# Side-chain requirements for a minibinder against a Photobacterium orphan protein

The site on this orphan protein from Photobacterium posed a mixed chemical problem. Aromatic and aliphatic side chains lay among small polar groups and positive charges, so a binder had to cover nonpolar surface without stranding polar groups away from water.

Target sequence: MAKYSSHADIYTIARSALTKASKKLADDGFDTDIYCMDGRIRLVIDNNRHQPYEYALQLHKNTDNEQIHLEVMIKNNQQSYLVDGLSEPELIADILSQYKRYRA

Starting minibinder, 91 residues: HIDYFEVQRGLDEKLAEVLKRFMAYVDREELKKIFQDPKLYEEALKELGDDQEEVAKYLMKEYGVSEEVAKKLYEQYVNDFLSFQKNFALN

Folding the sequences together gives this model.
Amino acid sequence: MAKYSSHADIYTIARSALTKASKKLADDGFDTDIYCMDGRIRLVIDNNRHQPYEYALQLHKNTDNEQIHLEVMIKNNQQSYLVDGLSEPELIADILSQYKRYRA
Amino acid sequence: HIDYFEVQRGLDEKLAEVLKRFMAYVDREELKKIFQDPKLYEEALKELGDDQEEVAKYLMKEYGVSEEVAKKLYEQYVNDFLSFQKNFALN
Repeated sequence: MAKYSSHADIYTIARSALTKASKKLADDGFDTDIYCMDGRIRLVIDNNRHQPYEYALQLHKNTDNEQIHLEVMIKNNQQSYLVDGLSEPELIADILSQYKRYRA
Repeated sequence: HIDYFEVQRGLDEKLAEVLKRFMAYVDREELKKIFQDPKLYEEALKELGDDQEEVAKYLMKEYGVSEEVAKKLYEQYVNDFLSFQKNFALN
């Protein structure tokens, strides 16, 4: 049996993590929304600033070895990094910690 | 009163099964062809659409959303999934 981490599995894990993180943030009183646009799943938090906070996930292909990575993109500080191999709880923790750092 | 977070959670779980079945028959090279040929893309949408009624009935029964809302949520999720895959497949 092939060890395929299908792109469907990656998408559903990313979506589930964003949904659960969004719920946790909404429970704390933050105005959150999730949508997919331009191939990215975006968690947007409206904090009454000029620019809402955005945490986005997309697939990234490493051209050197053709490995496929899950990449975080945080619009507000132009940060991007790979989150391959994170479990769903670890991805939730990253989403929450990045927003906490943004607010600090 | 409808808790749309729970609706979204249920949709995430139900569609994981549907998307896994779809991707089991499509390798990476076929995915590229689907996104480069409008006829193949339309066929993929029709194939994914075969599960729309089942998923919509599930959402209606489990969460009390209307048929119209349930079908829109399904279409949006499938379109979002294909958009996510297209951006990656075509670089």

The starting binder met the target mainly through its first and fourth helices. Helix 1 ran along the target's helical stretch from H7 to K23, while helix 4 reached from that stretch to strand residues including C36, I41 and L59.

All structures and effects described here were computed, not measured. Each trial was made on the current lead, initially the starting design, and its mutations were carried forward only where stated.

## Trial 1: D80A

Against the current lead, D80A was predicted to give a poorer binder. In helix 4, D80 had formed a salt bridge with target R15 and rested against target C36. Alanine has neither the charge nor the reach of aspartate, which probably explained the loss, although the variant could not be placed reliably on the target.

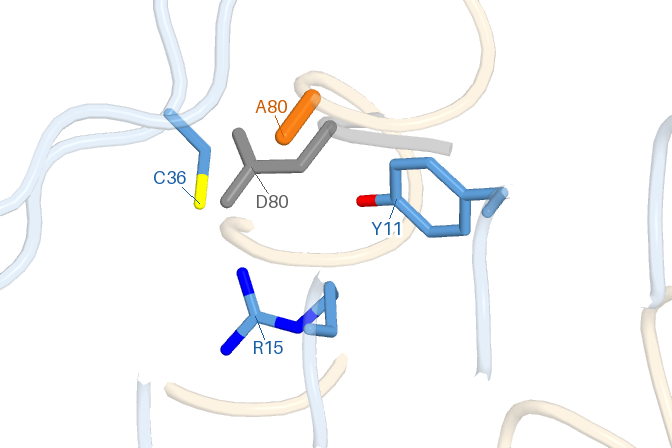
D80A beside target Y11, R15 and C36, with the old side chain in gray, the new one in orange and target residues in blue. Throughout, dashed lines are the polar contacts of just the one model drawn; the text follows the consensus of the predictions, so the two can differ.

## Trial 2: F88R

With F88R in place, the binder was expected to hold the target far more loosely. F88, in helix 4, had lain against target H7, L59, K61 and I68. No dependable arrangement emerged for the variant. Arginine presumably gave up the ring's nonpolar packing while bringing a positive charge close to target K61.

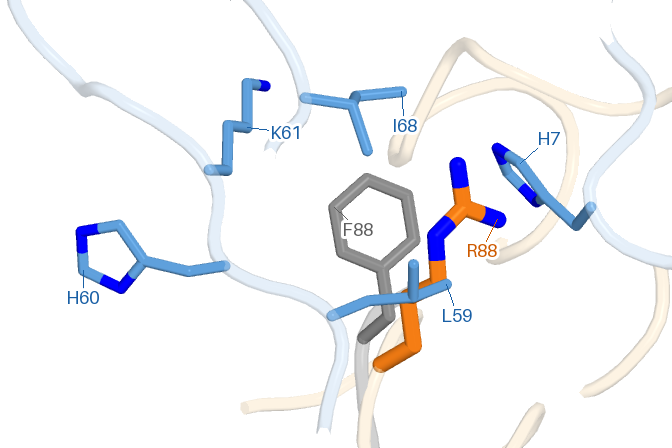
F88R, superimposed on the earlier pose, with target H7, L59, K61 and I68.

## Trial 3: A16L

The A16L variant seemed, in the prediction, to bind less strongly than the current lead. The methyl group of A16, in helix 1, had touched target T12. Leucine's contacts remained uncertain, but its branched side chain may have been too large for this close approach between helices.

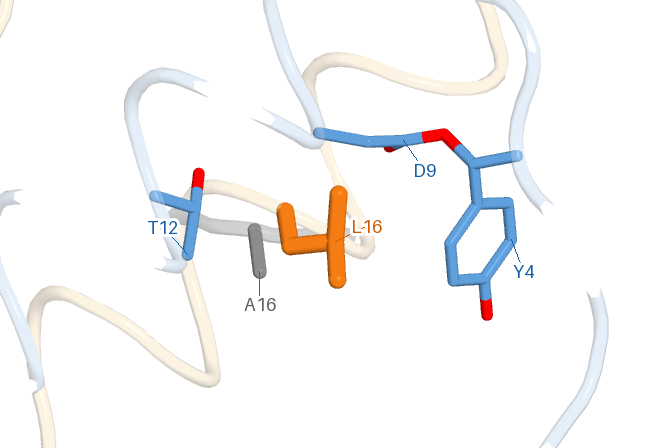
A16L near target Y4, D9 and T12.

## Trial 4: D80R

The computed binding outcome for D80R was a large loss. The mutation replaced the helix 4 partner of target R15 with another cation, and the binding geometry was left unresolved. Turning attraction into repulsion would explain why arginine fared worse than alanine here, although its bulk may also have contributed.

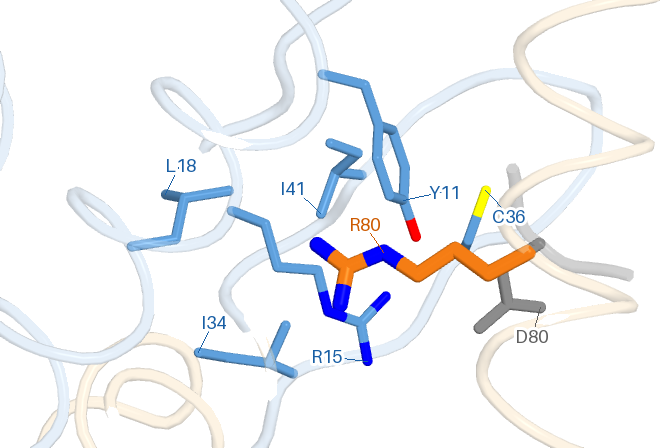
D80R, overlaid on the earlier pose, with target Y11, R15, C36 and I41.

## Trial 5: F84T

Introduced into helix 4, F84T was a predicted setback for binding. F84 had nestled among target Y11, I41, Q58 and L59, where helix and strands meet. The variant's position was unclear, but the short, partly polar threonine was unlikely to fill the space left by a phenyl ring.

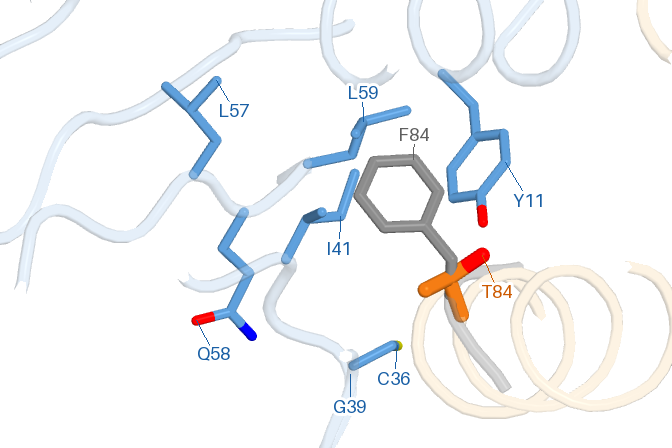
F84T among target Y11, I41, Q58 and L59.

## Trial 6: F81Y

Relative to the current lead, F81Y was predicted to make a much poorer binder. F81, in helix 4, had contacted target A8 and Y11. Tyrosine adds only a hydroxyl, but burying that group without a hydrogen-bond partner is costly. This explanation remained an inference, since no trustworthy complex was obtained.

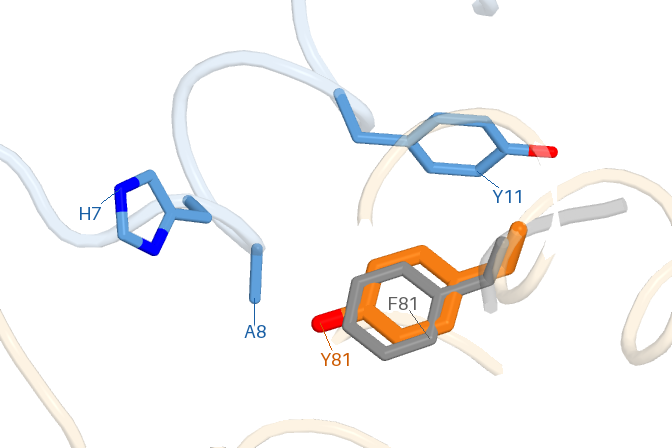
F81Y next to target H7, A8 and Y11.

## Trial 7: Y77F

Once Y77F was made, the binder was expected to bind more loosely. Y77, in helix 4, had leaned on target Y11 and R15, and the variant had no well-defined placement. Phenylalanine keeps the ring, so those contacts did not explain the loss. The position may have preferred a side chain with a polar end.

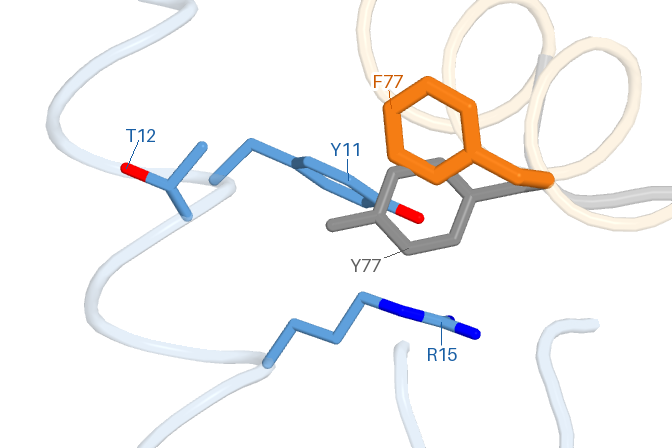
Y77F alongside target Y11, T12 and R15.

## Trial 8: F5D and K14Q

As modelled, the variant carrying F5D and K14Q appeared to bind far less strongly than the current lead. In helix 1, F5 had covered target T19, K20 and K23, whereas binder K14 had made no consistent contact. Neither new residue could be located with confidence. Removal of the ring was the likelier cause, but the two mutations were not separated.

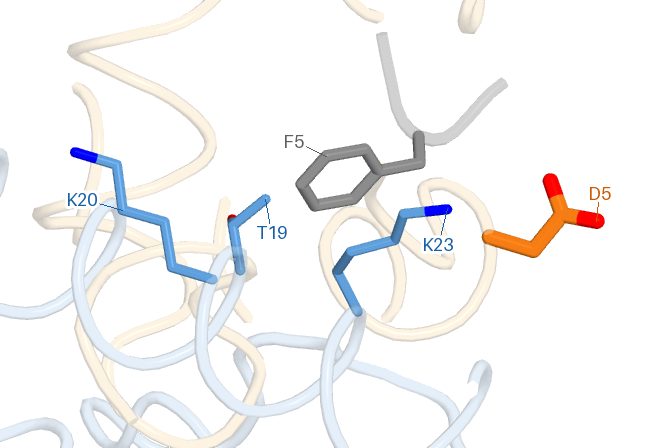
F5D, mapped onto the earlier pose, with target T19, K20 and K23.

## Trial 9: F84E

For F84E, the predicted result was a large loss of binding. The helix 4 ring that had sat among target Y11, I41, Q58 and L59 gave way to a carboxylate, whose contacts could not be established. The cost of stripping water from a charge in this largely nonpolar patch could explain a heavier penalty than with threonine.

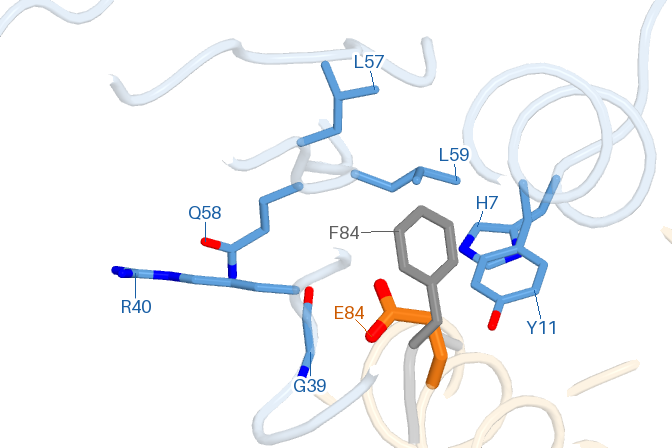
F84E with target H7, Y11, Q58 and L59.

## Trial 10: R28E and N87A

Introduced together, R28E and N87A were a predicted improvement for binding. In helix 2, R28 had pressed against target K61, placing like charges side by side. E28 kept that contact and formed a salt bridge with the lysine, although it also approached the like-charged target E66. In helix 4, A87 touched target G39 as N87 had.

The charge reversal offered the more evident explanation, but neither mutation was tested alone. Both were carried forward in the current lead.

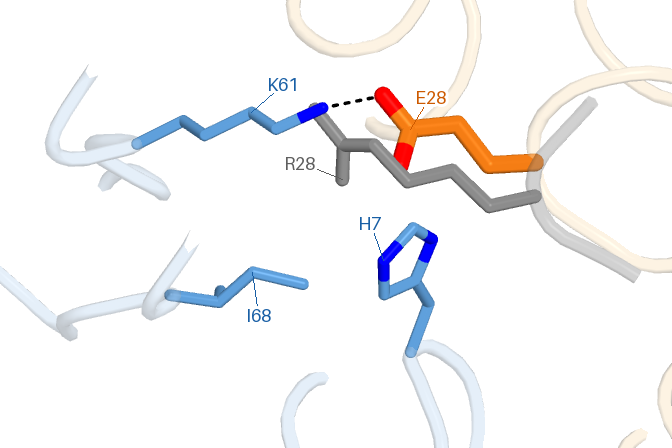
R28E near target H7, K61 and I68.

## Trial 11: R9Y and A87Y

Against the current lead, R9Y with A87Y was predicted to yield a far poorer binder. R9, in helix 1, had only grazed target T19 and K20, while A87, in helix 4, had sat against the target loop at G39. The variant's orientation was uncertain. Tyrosine may have crowded a loop that accommodated asparagine and alanine, though either mutation could have been responsible.

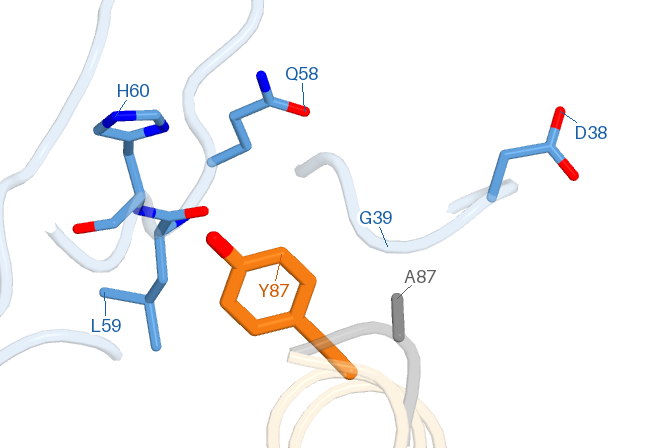
A87Y, superimposed on the earlier pose, with target D38, G39, Q58 and H60.

## Trial 12: F81D and F88Y

With F81D and F88Y installed, the binder was expected to hold the target much more loosely. In the current lead, F81 had contacted target Y11, and F88 had contacted target H7, L59, K61 and I68. No reliable geometry was found for the variant. Both mutations made the aromatic face of helix 4 more polar, plausibly disrupting its packing, but their individual shares were unknown.

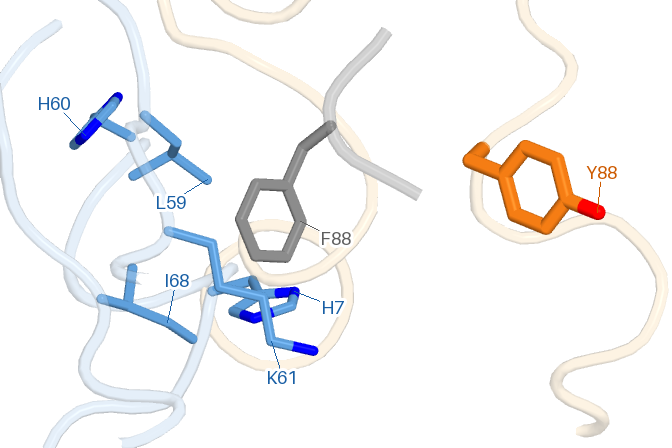
F88Y, overlaid on the earlier pose, with target H7, L59, K61 and I68.

## Trial 13: L15F

The L15F variant seemed, by computation, to bind more strongly than the current lead. L15, in helix 1, had lacked any persistent target contact, whereas F15 reached target Y11. This added aromatic packing probably accounted for the gain.

Other contacts shifted as well. Binder E28 lost its salt bridge with target K61, but now touched target H7 and hydrogen-bonded to its backbone, and binder S83 gained a hydrogen bond to the backbone of target G39. Binder M23 lost contact with target H7, as did binder Y77 with target Y11. L15F joined the current lead.

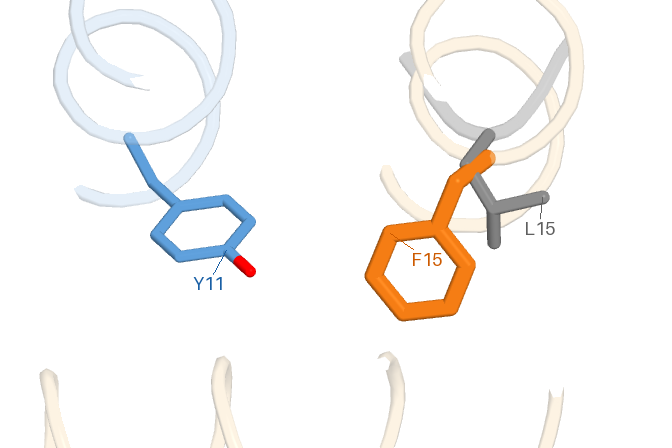
L15F and target Y11.

## Trial 14: F5E

The computed binding outcome for F5E was a large loss. By this stage F5, in helix 1, lay against target S22, K23 and A26. Glutamate could not be positioned reliably. Although an acid might seem suited to a neighbouring lysine, the result suggested that packing by the ring mattered more, consistent with the earlier variant containing F5D.

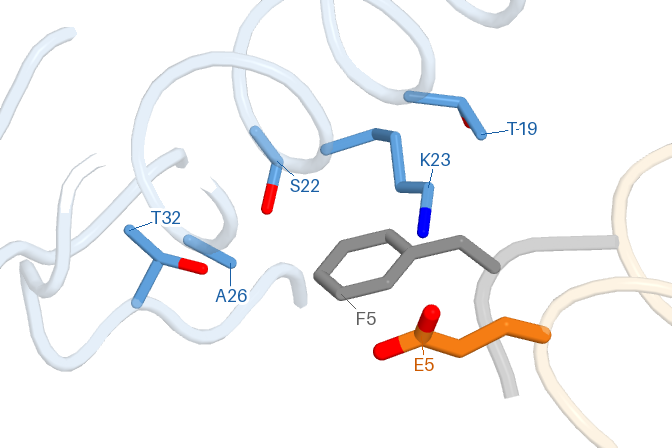
F5E beside target S22, K23 and A26.

## Trial 15: F5H

Introduced at the same position, F5H was predicted to be about neutral for binding. H5 kept the contacts with target S22 and K23, lost that with A26, and hydrogen-bonded to target S22 and T32. Binder D3 also gained a salt bridge with target K23. The smaller ring apparently traded some packing for polar interactions of similar worth. The current lead retained F5.

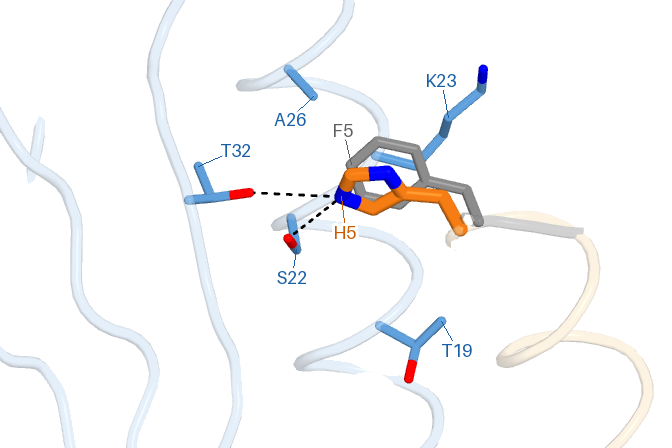
F5H beside target S22, K23, A26 and T32.

## Trial 16: F84Y

Compared with the current lead, F84Y was predicted to produce a much poorer binder. In helix 4, Y84 still touched target Y11 and L59 and gained a hydrogen bond to the backbone of target H7, but it lost target I41 and Q58. Binder F15 also left target Y11, and binder E28 and S83 lost their hydrogen bonds to the target backbone. Accommodating one hydroxyl seemed to have cost several surrounding interactions.

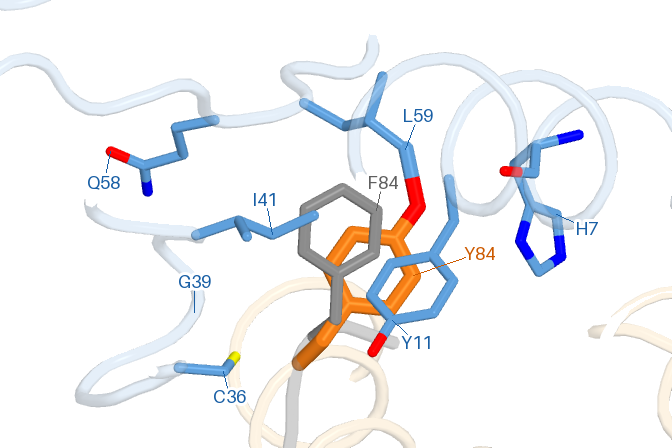
F84Y among target H7, Y11, I41, Q58 and L59.

## Trial 17: Y77Q

Once Y77Q was made, the binder was expected to bind the target more tightly. In the current lead, Y77 of helix 4 had rested only on target R15, and Q77 merely brushed target Y11 and R15. The contacts therefore did not explain the gain. Glutamine kept a polar end, unlike phenylalanine, and the ring may have become dispensable once binder F15 covered target Y11. The mutation was retained.

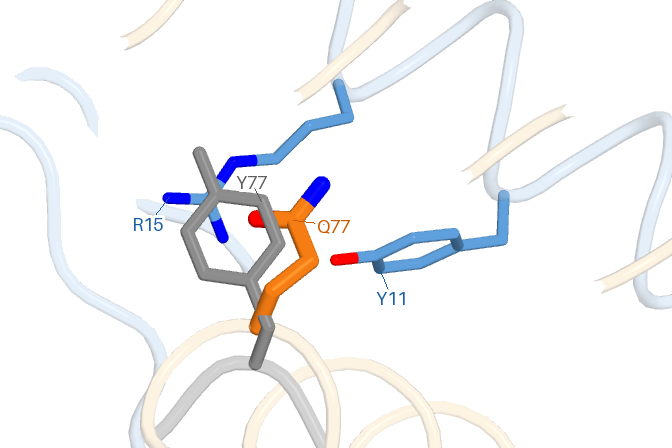
Y77Q beside target Y11 and R15.

## The design carrying L15F, R28E, Y77Q and N87A

The best design overall combined these four mutations. It was predicted to bind far better than the starting design, and its interface was modelled with confidence.

Final sequence: HIDYFEVQRGLDEKFAEVLKRFMAYVDEEELKKIFQDPKLYEEALKELGDDQEEVAKYLMKEYGVSEEVAKKLYEQQVNDFLSFQKAFALN

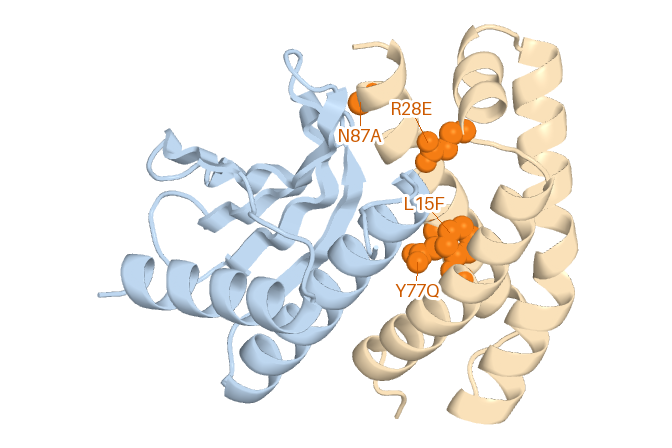
The whole final complex, with the target in pale blue, the binder in pale orange and side chains that differ from the start as orange spheres.

## What the predictions favored

The predictions favored a nonpolar core built from phenylalanines. Binder F15, F81 and F84 gathered around target Y11, while F84 and F88 covered strand residues including target I41, L59 and I68. Every variant that altered position 81, 84 or 88 fared worse, and even tyrosine, tested alone at 81 and 84, carried a large penalty.

Around this core, the favored residues were an acid at binder position 80 to pair with target R15, a small side chain at 16 opposite target T12, and a ring at 5, either phenylalanine or histidine. Glutamine suited position 77 with F15 present. E28 and A87 were favored as a pair, although neither held a steady contact in the final complex. Binder D12 and Q85 supplied hydrogen bonds to target T19 and H7, respectively, but were never varied.

The predictions argued against arginine facing target R15 or K61, an acid at binder position 5 or 84, and added bulk at 16 or, less certainly, at 87.